# Editing an antibody Fv against a Brevundimonas DUF3297 protein

The target was a DUF3297 family protein from Brevundimonas, possibly just one domain of it.

Target sequence: MTDTLPDRLSVDPDSPFHDAEVLTRDIGVRFKGEEKTNVEEYCVSEGWVRLAVGKRVDRRGKALTVKLQGPVEPYFKQA

The site considered here included a short helix, parts of several strands and the surrounding loops.

Starting Fv: VH: EVQLQQSGAELVRAGSSVKMSCKASGYILYNRELNWVKQRPGQGLEWIGYIIPNDGDTKYNEKFKGKTTLTVDKSSSTAYMQLRSLTSEDSAVYFCARPGFMSPRTPMAYWGQGTTLTVSS VL: DISMTQGTSSLSARLGDRVTISCRASQDIYNYVNWYQQKPDGTVSLLIYYPKYLLSGVPSRFSGSGSGTDYSLTISTLEQEDIATYFCQQKGFDPTTFGGGTKLEIK

Co-folded model of the target and the binder:
């Protein structure tokens, strides 16, 4: 059981930053102070998120993303 | 913990409409795709669509456009699904479900208990 | 739409048996497969995703495998609490689609 969120986290199962235990928990991500609902990956220390572009995928079925720079605040949603 | 509490069983006449609810427990701002899934007796599961509560954006399975309207009331953390022009084909259990971490490909980690709809002639 | 076909709609096995439930997609789904368990009371739970990742709290007797169009869920040693219907899902392409389910019963 993890009490803190990692600095970097990816929903891509092929990423070295994929963490199944963390990803099944209820997590939110704020970017530049706003909730983002389509985050595929974040890095707090480098200050970026990767956002999915709708439901679009590349020819291998991986989500198409755009990378945006700015302050990132991941958090556990509390019951 | 996140819990999705769905409204009770419905018995309605063919041709009418029904509106069922899915309420998230807790005080955390609800900001996840809330999916709706249909299960007819003895059959598999069928995705209806989702709504994103913060901005009201919806996506519908083409099969359910025209049949289904998804809405949300943010003040009560309650999502609604309305089914119109009911027929016996609409008799099913309906689930709400959402992912843990927001992503189009994130599996549905949280499920409501289901709402049974029976459509009578 | 991508169809997901489970090899059997019901399956009987004894306690302690190794059980495998198959799922085939109508096209390559690039490992975007999930497995759900629906208990007799109707409760649905996510077990496995991307065919091999177990959720926290899922017993280690469950495992998933596959690639391309062919995927499977295995219970290494069947227990009483595993009586349920098991569904596969592809969640990589719109619309997301589910298999027809495999009802698991104990002899």

All structures and binding effects described here were computed, not measured. H: and L: mark the binder's heavy and light chains, and unprefixed residues are the target's. Numbering is sequential along each chain. The parent sequence means the best design at the time of each trial.

## Trial 1: H:G100R

Carrying H:G100R, the binder was predicted to bind less well than the parent sequence, and the edit was dropped. It put a long, charged side chain on a CDR-H3 glycine. Neither design could be placed reliably on the target, so contacts offered no explanation.

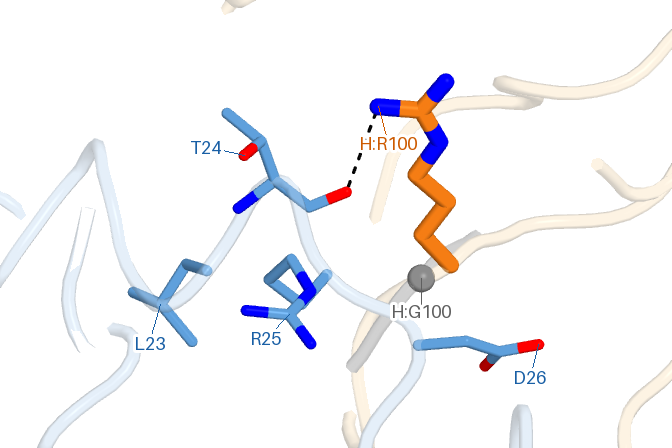
H:G100R near Leu23, Thr24, Arg25 and Asp26, with the old residue gray, the new one orange and target residues blue. These views use one predicted model apiece and draw its polar contacts as dashes; the text counts only contacts that most of the models share.

## Trial 2: H:Y30S and L:Y53H

The variant with H:Y30S and L:Y53H was predicted to be affinity-enhancing and became the parent sequence. A credible binding mode emerged, with H:Ser30 in CDR-H1 against Lys77 and L:His53 in CDR-L2 against Pro13. Smaller side chains may have eased the approach, though neither edit was tested alone.

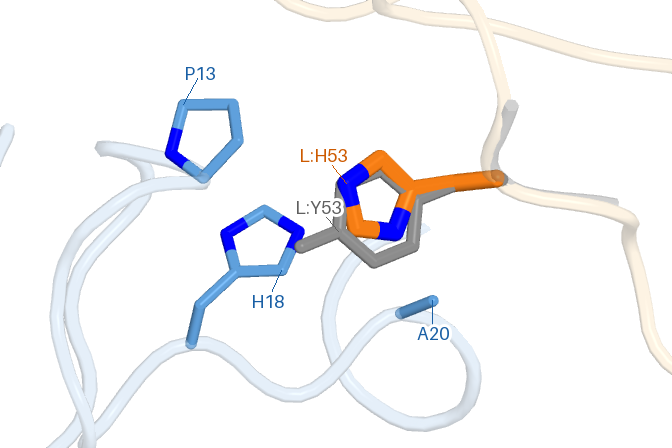
L:Y53H with Pro13, His18 and Ala20.

## Trial 3: H:R105D

H:R105D seemed to diminish predicted affinity sharply and was discarded. In CDR-H3, H:Arg105 had hydrogen-bonded to the Lys55 backbone and rested against Lys55 and Ala63. With aspartate, the binder had no dependable placement, perhaps because a short acid could supply neither that reach nor that hydrogen-bond donor.

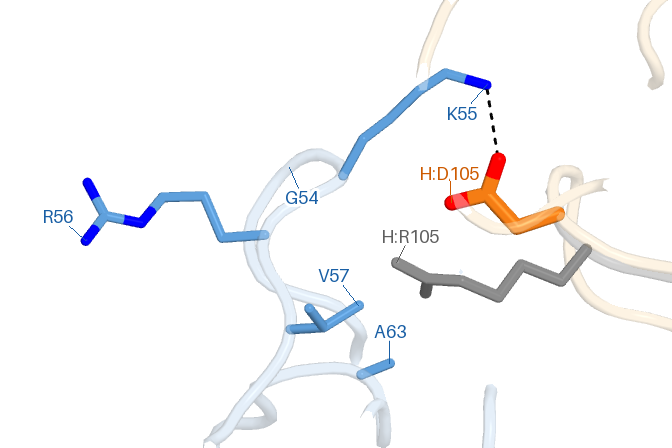
H:R105D beside Gly54 to Val57 and Ala63.

## Trial 4: L:Y50E

Introduced into the binder, L:Y50E severely compromised computed affinity and was not kept. L:Tyr50 in CDR-L2 had lain against Pro13, whereas the glutamate variant found no convincing orientation. A negative charge may have been unwelcome at a proline flanked by Asp12 and Asp14.

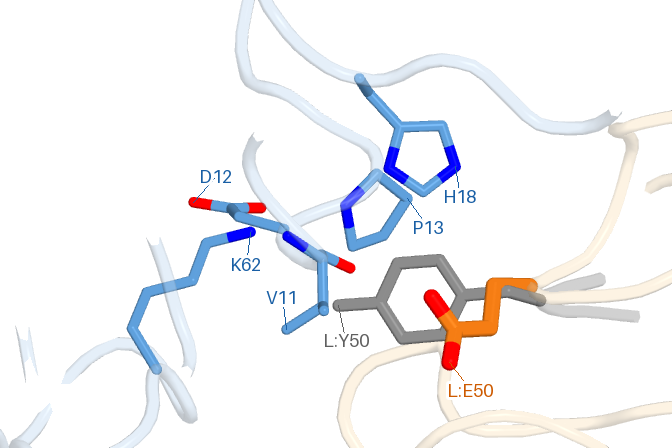
L:Y50E with Val11, Asp12, Pro13, His18 and Lys62.

## Trial 5: H:G100A and L:Y50W

The prediction was that H:G100A with L:Y50W would leave binding about the same, so the parent sequence stood. L:Trp50 retained Pro13 and added Val11, while H:Ala100, like the glycine, only grazed the target. H:Phe101 traded Leu9, Ile27 and Val29 for Thr24, so gains and losses may have cancelled.

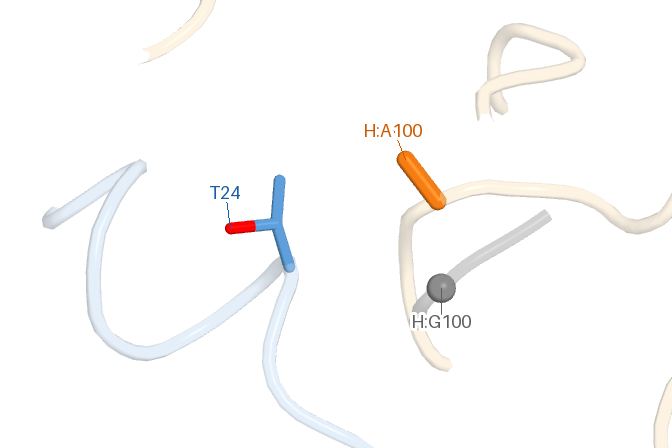
H:G100A near Thr24, with the old binder laid onto the new pose.

## Trial 6: H:G26Y and L:Y30S

With H:G26Y and L:Y30S, modelled affinity stayed roughly where it was, and neither was retained. H:Gly26 had brushed Ala79, and the tyrosine found no lasting partner. In CDR-L1, serine kept Gly61 but lost Arg60. H:Met102 gained Val39 and Tyr42, possibly offsetting losses such as the salt bridge between H:Arg32 and Asp26.

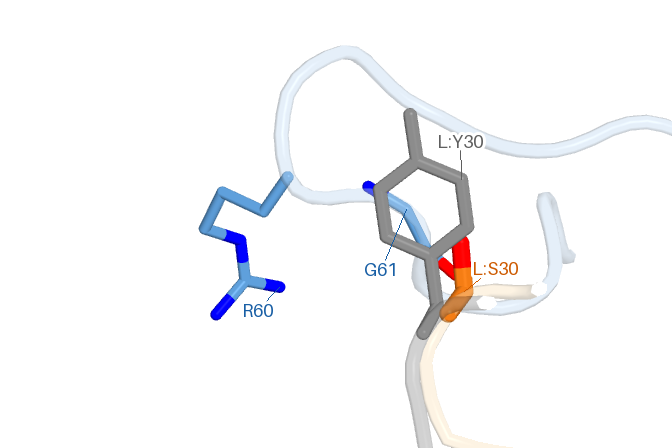
L:Y30S beside Arg60 and Gly61.

## Trial 7: L:Y32D and L:Y50R

Carrying L:Y32D and L:Y50R, the binder was greatly impaired in predicted binding, and both were dropped. L:Tyr32 had hydrogen-bonded to the Gly61 backbone and L:Tyr50 had covered Pro13, but the variant's placement was uncertain. Losing the hydroxyl donor, bringing charge to the proline, or both could have been responsible.

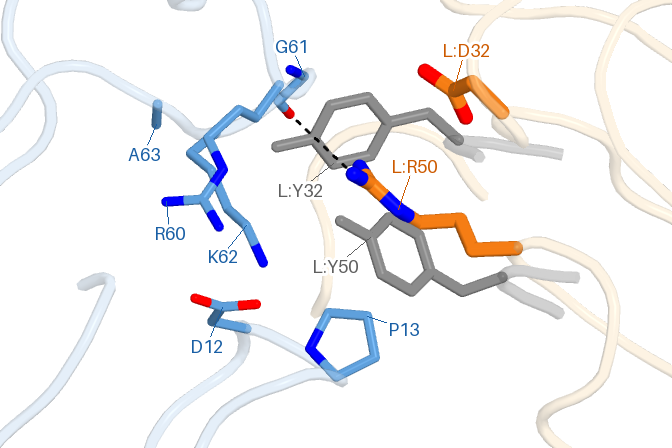
L:Y50R and L:Y32D with Asp12, Pro13 and Arg60 to Ala63.

## Trial 8: H:Y110R and L:Y50Q

The variant with H:Y110R and L:Y50Q was computed to be roughly affinity-preserving and was not adopted. H:Arg110 kept the tyrosine's hydrogen bond to the Thr24 backbone but gave up Asp26. L:Gln50 still met Pro13, suggesting that a ring was not essential there. Elsewhere, H:Ser103 gained a hydrogen bond to the Val39 backbone, and L:Tyr49 lost one to His18.

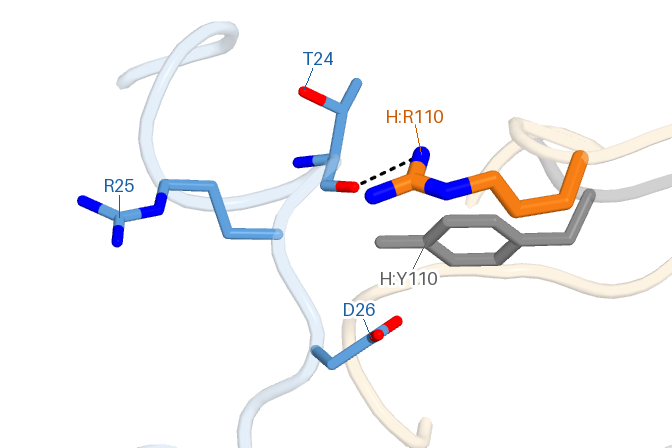
H:Y110R with Thr24, Arg25 and Asp26.

## Trial 9: H:N31R

H:N31R appeared to lower predicted affinity and was set aside. H:Asn31 in CDR-H1 had sat against Glu35 and Thr37. Although arginine might have paired with that glutamate, the complex became poorly defined, perhaps for lack of room.

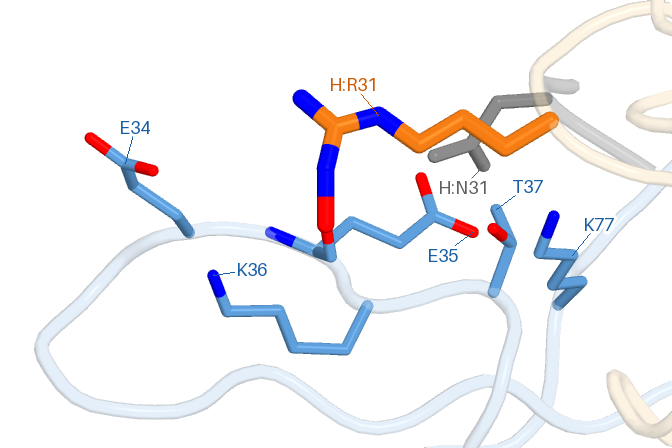
H:N31R near Glu34 to Thr37 and Lys77.

## Trial 10: H:A109Q

Introduced into CDR-H3, H:A109Q improved computed affinity and joined the parent sequence. Alanine had scarcely reached Thr24. The longer glutamine lay against it and hydrogen-bonded to its backbone, a plausible source of the gain. H:Asp57 also formed a salt bridge with Lys55, while H:Phe101 left Leu9, Ile27 and Val29 for Thr24.

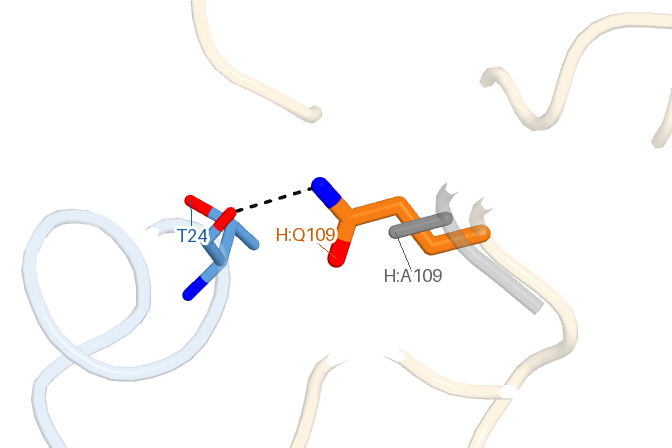
H:A109Q beside Thr24.

## Trial 11: H:D57E and H:P107L

Making H:D57E and H:P107L was predicted to improve binding, and both were carried forward. Their own contacts hardly explained it: H:Glu57 in CDR-H2 lost the Lys55 salt bridge, and H:Leu107 merely skimmed Thr24 where proline had had no stable partner.

The binder shifted, however, bringing H:Ser30 against Thr37 and letting H:Asn31 hydrogen-bond to it. H:Arg32 lost its bonds to Asp26 and Ile27 but escaped the like charge of Lys77. The benefit may have come from this repositioning.

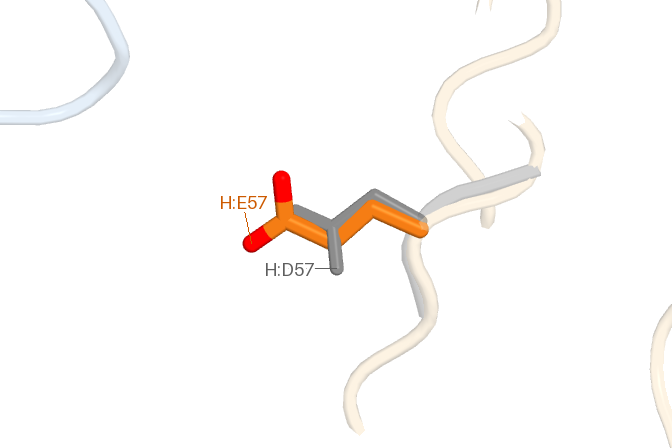
H:D57E, with the old binder laid onto the new pose and no target residue close enough to draw.

## Trial 12: H:F101N

With H:F101N, predicted affinity fell steeply, so phenylalanine stayed. Asparagine kept the Lys77 contact and added a hydrogen bond to Asp26, and H:Glu57 paired with Lys55. But H:Ser30 and H:Asn31 lost their new interactions with Thr37, suggesting that the ring had supported that arrangement.

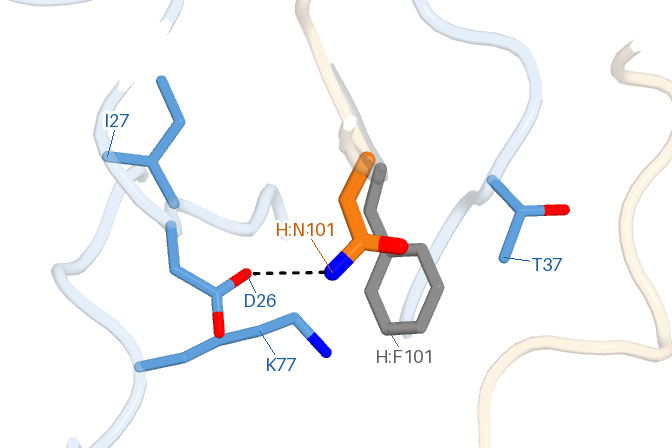
H:F101N with Asp26, Ile27, Thr37 and Lys77.

## Trial 13: H:M102W and H:Y110D

Carrying H:M102W and H:Y110D, the binder was predicted to bind far more weakly than the parent sequence, which stood. H:Met102 had nestled among Leu9, Val11, Leu23, Ile27, Val39, Glu41 and Tyr42, and H:Tyr110 had leaned on Asp26. The variant could not be positioned with confidence. Tryptophan may have overfilled the largely hydrophobic pocket, or aspartate may have repelled Asp26.

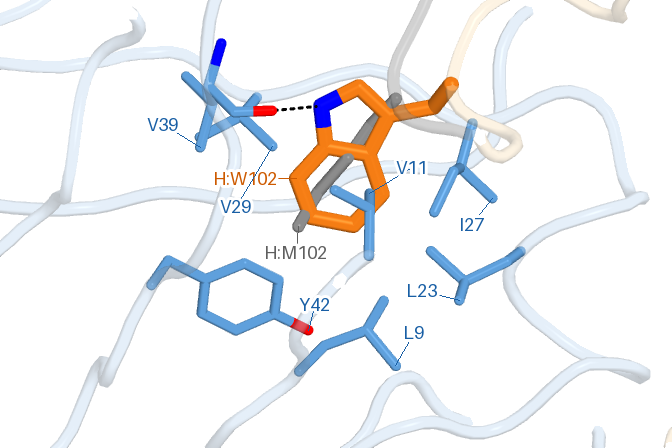
H:M102W among Leu9, Val11, Leu23, Ile27, Val29, Val39 and Tyr42.

## Trial 14: H:G100P

Variant H:G100P was computed to be affinity-enhancing and became the parent sequence. Proline pressed against Asp26, which glycine had only brushed. Asp26 also gained a salt bridge with H:Arg98 and a hydrogen bond from the H:Phe101 backbone. Proline plausibly held the loop in a suitable shape, which arginine and alanine, tried in earlier backgrounds, may not have done.

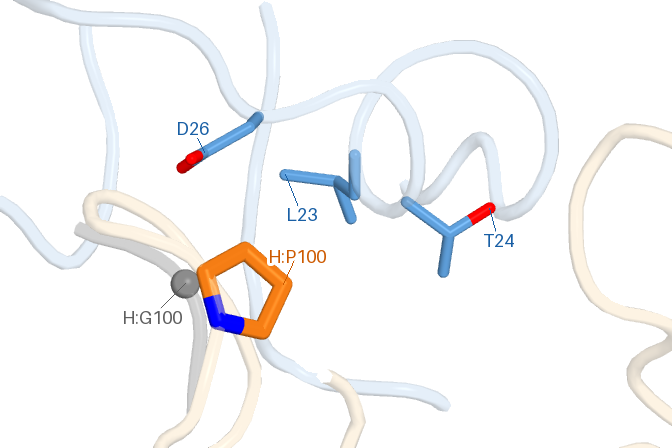
H:G100P with Leu23, Thr24 and Asp26.

## Trial 15: H:F101S and H:M108L

Together, H:F101S and H:M108L seemed to diminish modelled affinity greatly and were discarded. Serine added hydrogen bonds to Asp26 and Lys77 but lost the ring's contact with Thr37, and H:Met102 lost Glu41. Neither H:Met108 nor its replacement engaged the target steadily. Given trial 12, removing the ring was the likelier cause, though the leucine could have acted indirectly.

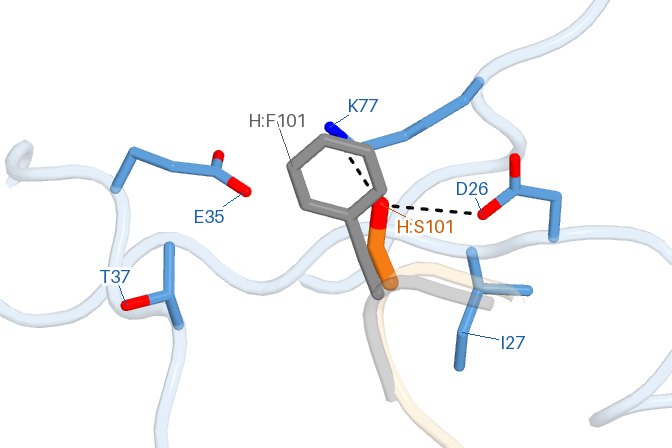
H:F101S with Asp26, Ile27, Glu35, Thr37 and Lys77.

## Trial 16: H:S103F and L:L54V

Introduced together, H:S103F and L:L54V roughly conserved predicted affinity and were not kept. H:Ser103 had just reached Val11, whereas phenylalanine covered Val11, His18 and Leu23. L:Val54, like the leucine, only grazed Ala20. Among other rearrangements, H:Pro100 lost Asp26, H:Phe101 lost Thr37 and H:Met102 lost Val39, which may have offset the added packing.

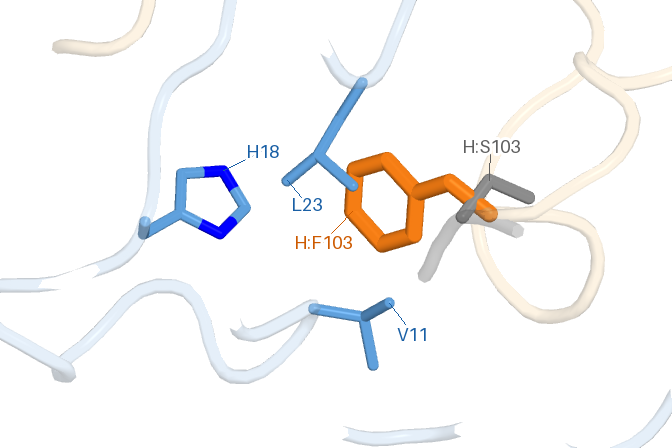
H:S103F with Val11, His18 and Leu23.

## The resulting design

The best design came from trial 14 and carried H:Y30S, H:D57E, H:G100P, H:P107L, H:A109Q and L:Y53H. It was predicted to bind far better than the start, through a confidently modelled interface.

Final Fv: VH: EVQLQQSGAELVRAGSSVKMSCKASGYILSNRELNWVKQRPGQGLEWIGYIIPNDGETKYNEKFKGKTTLTVDKSSSTAYMQLRSLTSEDSAVYFCARPPFMSPRTLMQYWGQGTTLTVSS VL: DISMTQGTSSLSARLGDRVTISCRASQDIYNYVNWYQQKPDGTVSLLIYYPKHLLSGVPSRFSGSGSGTDYSLTISTLEQEDIATYFCQQKGFDPTTFGGGTKLEIK

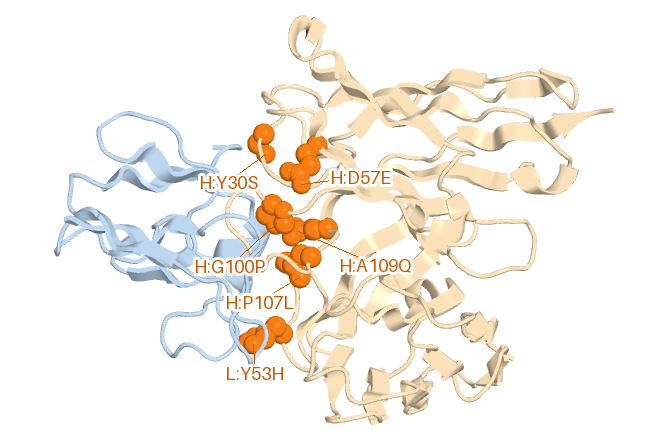
The whole final complex, with the target pale blue, the binder pale orange and side chains that differ from the start as orange spheres.

## What this target wants from a binder

The predictions favored an interface centred on CDR-H3, with flexible, nonpolar H:Met102 in the hydrophobic pocket and aromatic H:Phe101 against Thr37 and Lys77. Rigid H:Pro100, positive H:Arg98 and the H:Tyr110 ring gathered around Asp26, while H:Gln109 supplied an amide long enough to reach the Thr24 backbone.

Around that core, they favored compact polar residues, H:Ser30 and H:Asn31, near Thr37, and an uncharged side chain such as L:Tyr50 against Pro13. L:Tyr32 hydrogen-bonded to the Arg60 and Gly61 backbones. L:Tyr49, L:His53, L:Leu55 and L:Ser56 lined the stretch from His18 to Arg25, though none was tested alone.

The predictions disfavored acids in place of H:Arg105 or L:Tyr50, arginine in place of H:Asn31 or H:Gly100, and small polar replacements for H:Phe101, even when these added hydrogen bonds. Enlarging H:Met102, making H:Tyr110 or L:Tyr32 acidic, and making L:Tyr50 basic also looked risky, but that evidence came only from paired edits.